# Side-chain replacements in a nanobody against a MafI family immunity protein

The target is a MafI family immunity protein from Actinomycetes.

Target sequence: MTDADPLVRPLAEIVVELAWMLESSIDEDGEPRGAIKTLDWVAGVFDCLTADQRLRLIEVIAGIAAEAELGPRREFLEAFASDFGLAEEDDE

Starting nanobody, numbered sequentially along the chain: EVQLVESGGGLVQPGGSLRLSCAASGFGGEYSILSWVRQAPGKGLEWIGRINYWIRTRYNPSLKSLVTISRDNSKNTLYLQMNSLRAEDTATYYCARGSSSSVPYLSIWGQGTTVTVSS

All structures and binding effects described here are inferred by computation rather than observed in experiments.

## Step 1. Y53F

The replacement Y53F removes the hydroxyl of binder Tyr53, a CDR2 residue that hydrogen-bonds to target Glu23 and lies against Glu23, Ile26, Ile36 and Leu39. As a result, predicted affinity decreases, and the starting design remains the current lead. The variant has no reliable pose, but the missing hydrogen bond is a plausible cause.

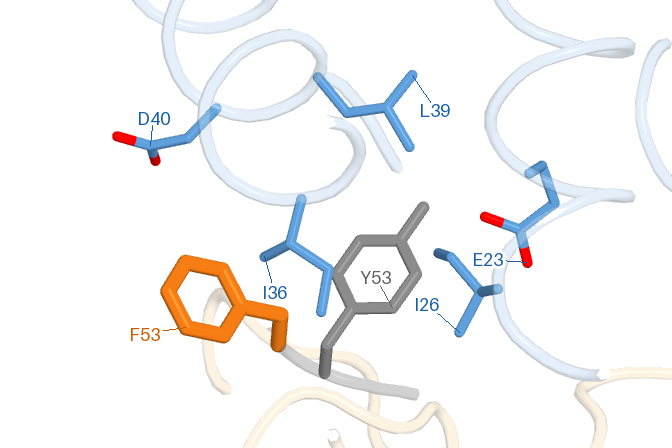
Y53F beside target Glu23, Ile26, Ile36 and Leu39, with the old side chain gray, the new one orange and target residues blue. Here and below, any dashes link polar atoms that lie close in one sampled model; some don't hold up in repeat predictions, and the text doesn't count them.

## Step 2. R50K

Binder Arg50, in CDR2, forms a salt bridge with target Asp83. Relative to the current lead, R50K weakens the modelled association. The lysine's contacts are uncertain. Since the charge is preserved, the reach or forked shape of arginine probably matters.

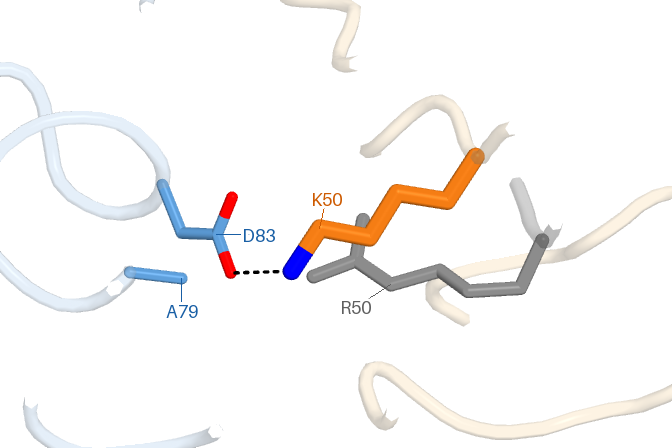
R50K with target Ala79 and Asp83.

## Step 3. R56Y

R56Y alters binder Arg56 in CDR2, which hydrogen-bonds to the backbone of target Ser82, rests against Asp83 and Glu89, and forms a salt bridge with the latter. The variant shows poorer predicted binding. It cannot be placed confidently, though a neutral ring presumably suits this acidic patch less well than a cation.

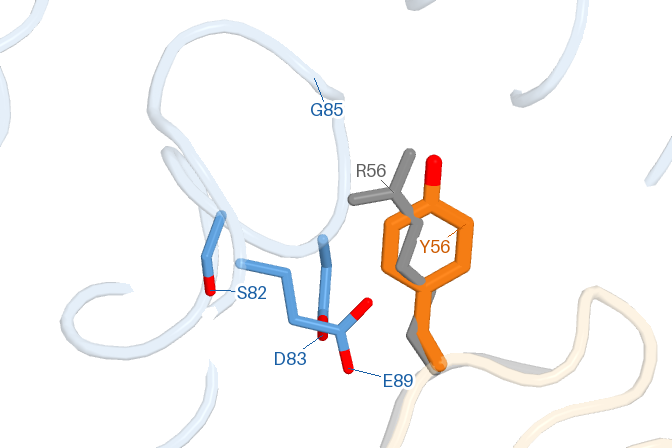
R56Y laid onto the earlier design's pose, with target Ser82, Asp83 and Glu89.

## Step 4. P104E

P104E puts glutamate in place of binder Pro104, a CDR3 residue with no persistent target contact. Evaluated against the target, the variant gains predicted affinity and becomes the current lead. Glu104 makes no lasting contact either, and binder Arg56 loses its packing against target Glu89 while keeping the salt bridge. These contacts do not explain the gain; removing proline's backbone constraint may let the loop settle more favorably.

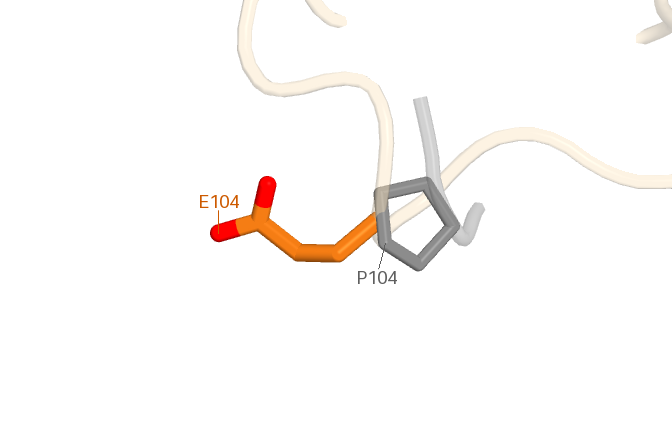
P104E, with no target residue near enough to be drawn.

## Step 5. R56H

R56H replaces binder Arg56, which still engages target Ser82, Asp83 and Glu89. Relative to the current lead, now carrying Glu104, computed binding deteriorates sharply. No dependable pose emerges. Histidine is short and mostly neutral, so this loss, like that with tyrosine, suggests a need for a long, positive side chain.

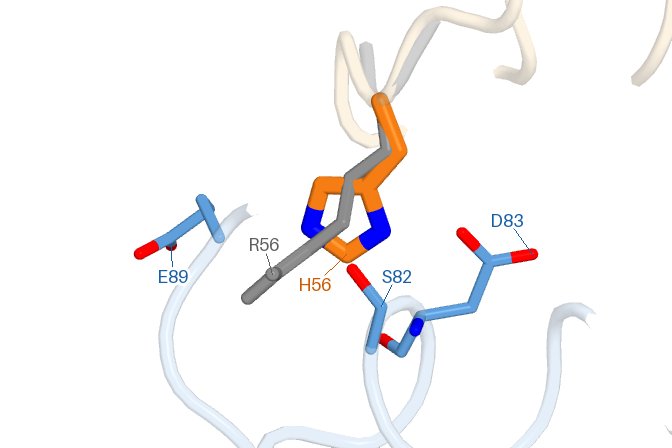
R56H laid onto the earlier design's pose, with target Ser82, Asp83 and Glu89.

## Step 6. Y105N

Binder Tyr105, in CDR3, rests on target Pro72. As a result of Y105N, expected affinity falls steeply. The new arrangement is unresolved, but aromatic rings stack well on proline, and a small polar amide probably cannot supply that surface.

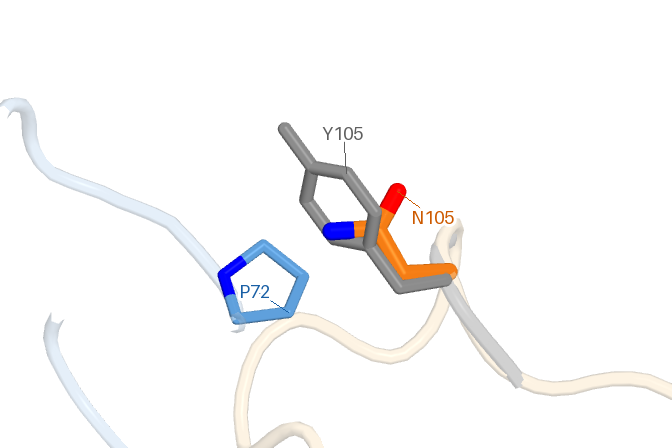
Y105N laid onto the earlier design's pose, with target Pro72.

## Step 7. N52S

Binder Asn52, in CDR2, only grazes target Asp83. Relative to the current lead, N52S greatly weakens the predicted association. Serine cannot be reliably positioned, and so marginal an original contact does not account for the loss. Asparagine may instead help shape the loop bearing binder Tyr53 and Trp54.

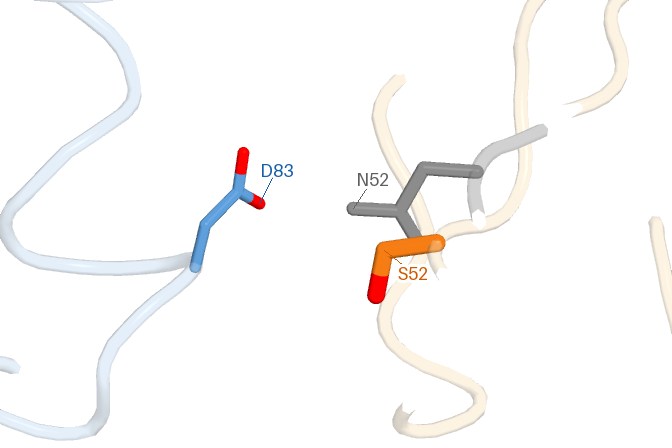
N52S with target Asp83.

## Step 8. N52R

N52R substitutes a long cation for binder Asn52, at the fringe of target Asp83. The variant shows much poorer modelled binding. No trustworthy pose supports a new salt bridge. Fit within the loop may count for more here than complementary charge.

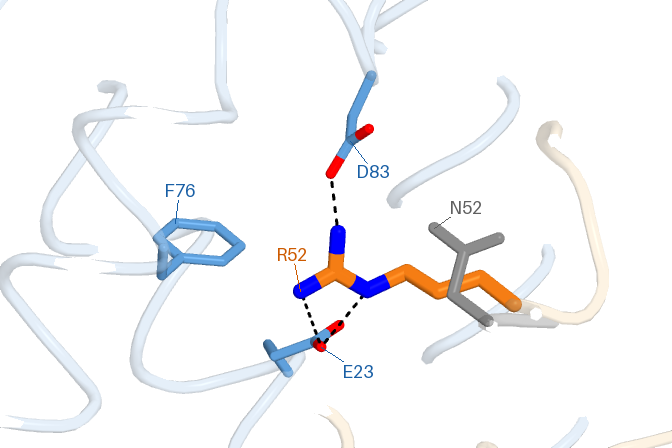
N52R with target Glu23, Phe76 and Asp83.

## Step 9. N52D

N52D keeps the shape of binder Asn52 but places a negative charge where it brushes target Asp83. Assessed against the target, the variant suffers a large loss in predicted affinity. Its geometry is uncertain. Repulsion may contribute, although the losses with serine, arginine and aspartate together point to a need for the amide itself.

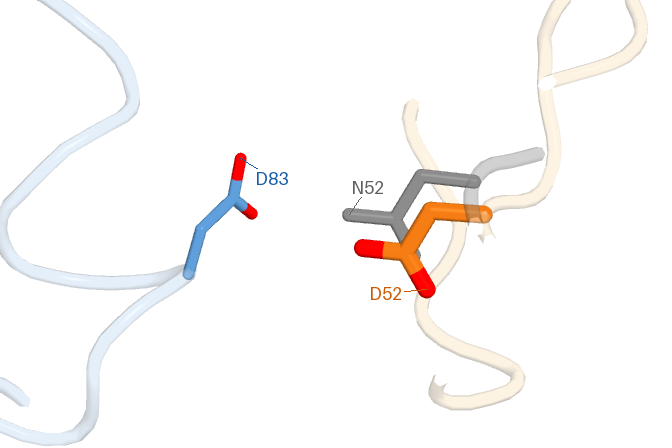
N52D with target Asp83.

## Step 10. Y31N

Y31N shortens binder Tyr31, a CDR1 residue lying across target Pro32, Arg33 and Ile36. Compared with the current lead, computed binding deteriorates markedly. The complex is not confidently modelled, but asparagine is probably too small and polar to cover this patch.

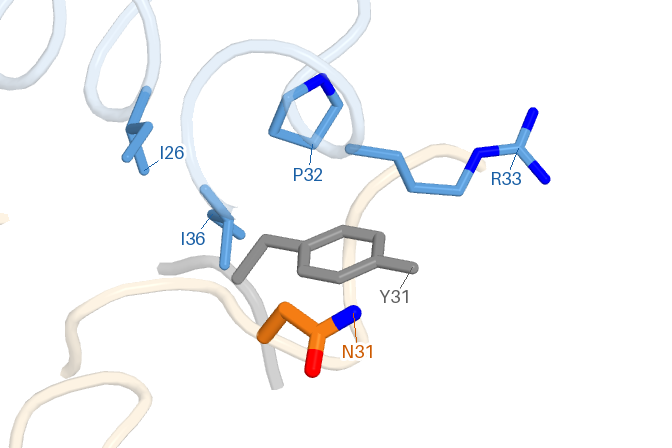
Y31N with target Ile26, Pro32, Arg33 and Ile36.

## Step 11. R50N

R50N removes the charge that pairs binder Arg50 with target Asp83. As a result, predicted affinity drops substantially. No new contacts can be assigned with confidence. Together with the lysine result, this suggests that the position needs both charge and arginine's geometry.

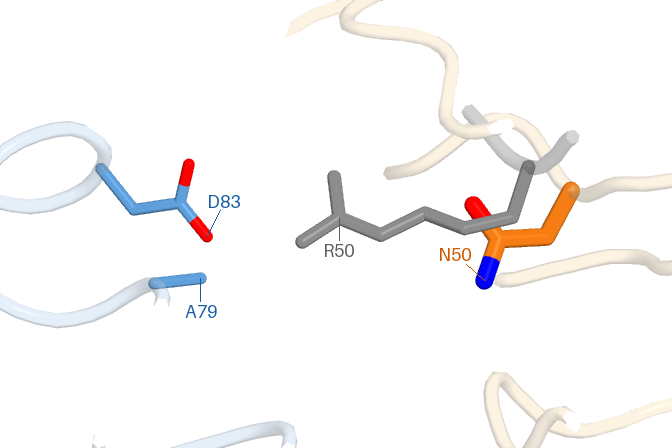
R50N with target Ala79 and Asp83.

## Step 12. Y53R

Binder Tyr53 spans target Glu23 and the nonpolar Ile26, Ile36 and Leu39. Relative to the current lead, Y53R weakens the computed association. Arg53 gives up these contacts for a salt bridge with target Asp40. Binder Trp54 also gains contact with target Ala43, while binder Tyr31 loses target Pro32. The ion pair apparently cannot compensate for tyrosine's combination of ring and hydroxyl.

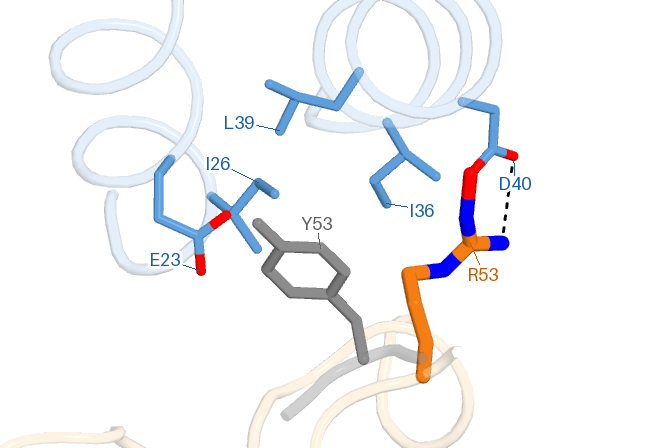
Y53R with target Glu23, Ile26, Ile36, Leu39 and Asp40.

## Step 13. S100R

S100R enlarges binder Ser100, a CDR3 residue hydrogen-bonded to target Glu75. The variant shows far poorer predicted binding. Its placement is unreliable. Although arginine complements glutamate in charge, it may be too bulky for a site that accommodates serine.

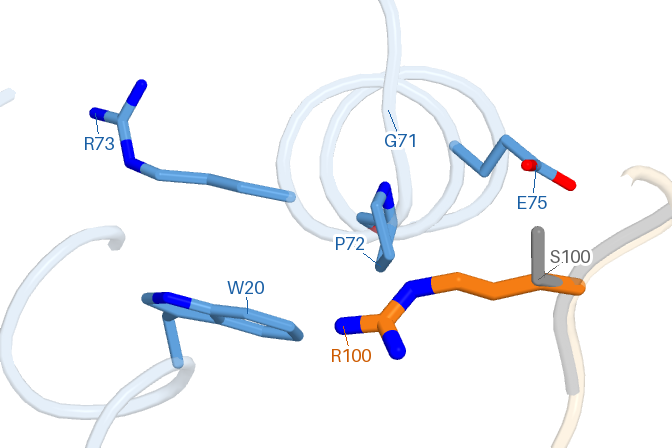
S100R laid onto the earlier design's pose, with target Trp20, Pro72, Arg73 and Glu75.

## Step 14. G28Y

G28Y adds an aromatic side chain at binder Gly28, a CDR1 position without stable target contact. Evaluated against the target, the variant gains computed affinity and is carried forward, with Glu104, as the current lead. Tyr28 hydrogen-bonds to target Glu31 and lies against Glu31 and Pro32. The benefit probably comes from extending the surface already covered by binder Tyr31.

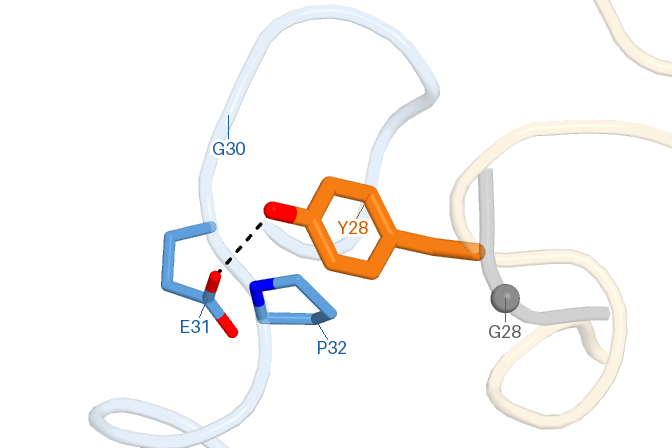
G28Y with target Gly30, Glu31 and Pro32.

## Step 15. G29F

G29F replaces the neighboring binder Gly29, which has no sustained contact with the target. Relative to the current lead, predicted binding improves greatly, and the replacement is retained. Phe29 makes no consistent target contact itself. Elsewhere, binder Ile33, Trp54 and Lys64 gain packing against target Ile26, Ala43 and Glu92, respectively, while Trp54 loses its packing against Asp40. The effect seems indirect: phenylalanine may stiffen CDR1 or anchor it to the nanobody's body, adjusting how the binding face sits.

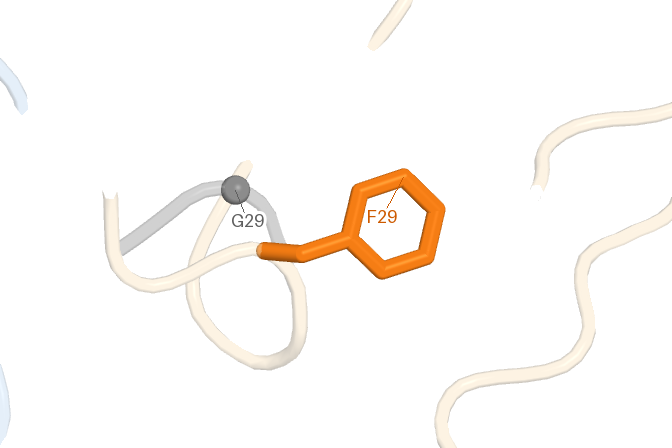
G29F, with no target residue near enough to be drawn.

## Step 16. I33Y

Binder Ile33, in CDR1, now touches target Glu23 and Ile26. As a result of I33Y, expected affinity decreases sharply. Tyr33 stays against Glu23 and adds a hydrogen bond to it, but loses Ile26. Binder Trp54 regains packing against target Asp40, whereas binder Tyr53 loses target Leu39 and binder Thr57 loses its backbone hydrogen bond to target Glu89. The larger ring likely displaces CDR2, costing more than the new bond provides.

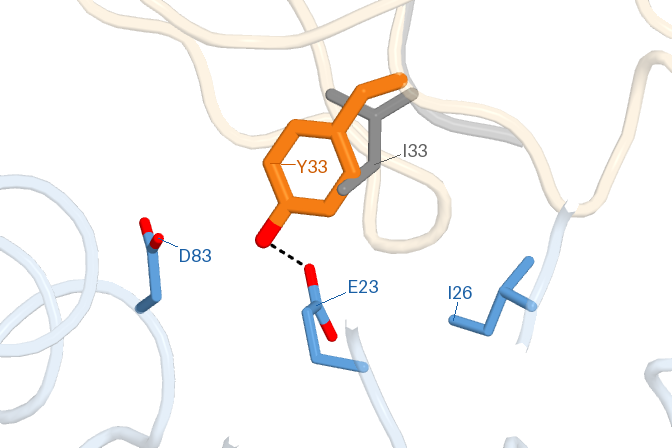
I33Y with target Glu23, Ile26 and Asp83.

## What the target favors in a binder

The best design of the series is G28Y/G29F/P104E, which has a confidently modelled interface and is predicted to bind far better than the starting nanobody.

Final sequence: EVQLVESGGGLVQPGGSLRLSCAASGFYFEYSILSWVRQAPGKGLEWIGRINYWIRTRYNPSLKSLVTISRDNSKNTLYLQMNSLRAEDTATYYCARGSSSSVEYLSIWGQGTTVTVSS

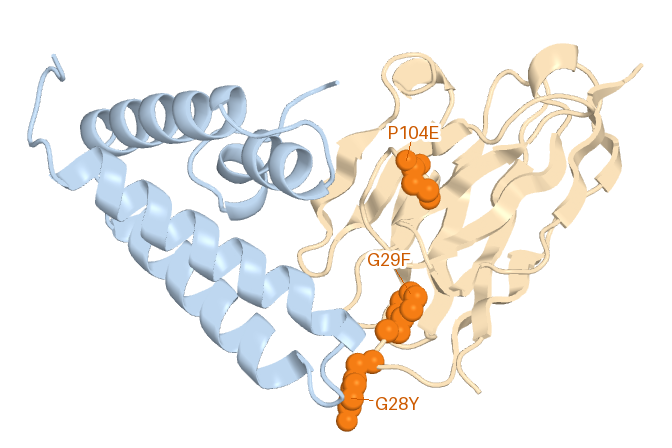
The whole final complex, with the target pale blue, the binder pale orange and the side chains of G28Y/G29F/P104E as orange spheres.

The predictions favor aromatic side chains over the target's nonpolar patches. Binder Tyr28 and Tyr31 cover the region around target Pro32, and binder Tyr105 meets target Pro72. Binder Tyr53 and Trp54 together span target Ile26, Ile36, Leu39, Ala43 and Phe84 while hydrogen-bonding to Glu23 and Asp40, although Trp54 itself is untested.

Against the acidic surface, the preferred binder residues are arginines at positions 50 and 56, around target Asp83, and a small hydrogen-bonding serine at 100, facing target Glu75. The models also favor a compact isoleucine at binder position 33, asparagine at 52, and Phe29 and Glu104, which probably act through loop conformation.

The predictions argue against shrinking the contacting tyrosines, exchanging Arg50, Asn52 or Arg56, and adding bulk at positions 33 or 100. They also discourage adding positive charge merely because the target is acidic, since arginine at binder position 52, 53 or 100 lowers computed affinity in each case.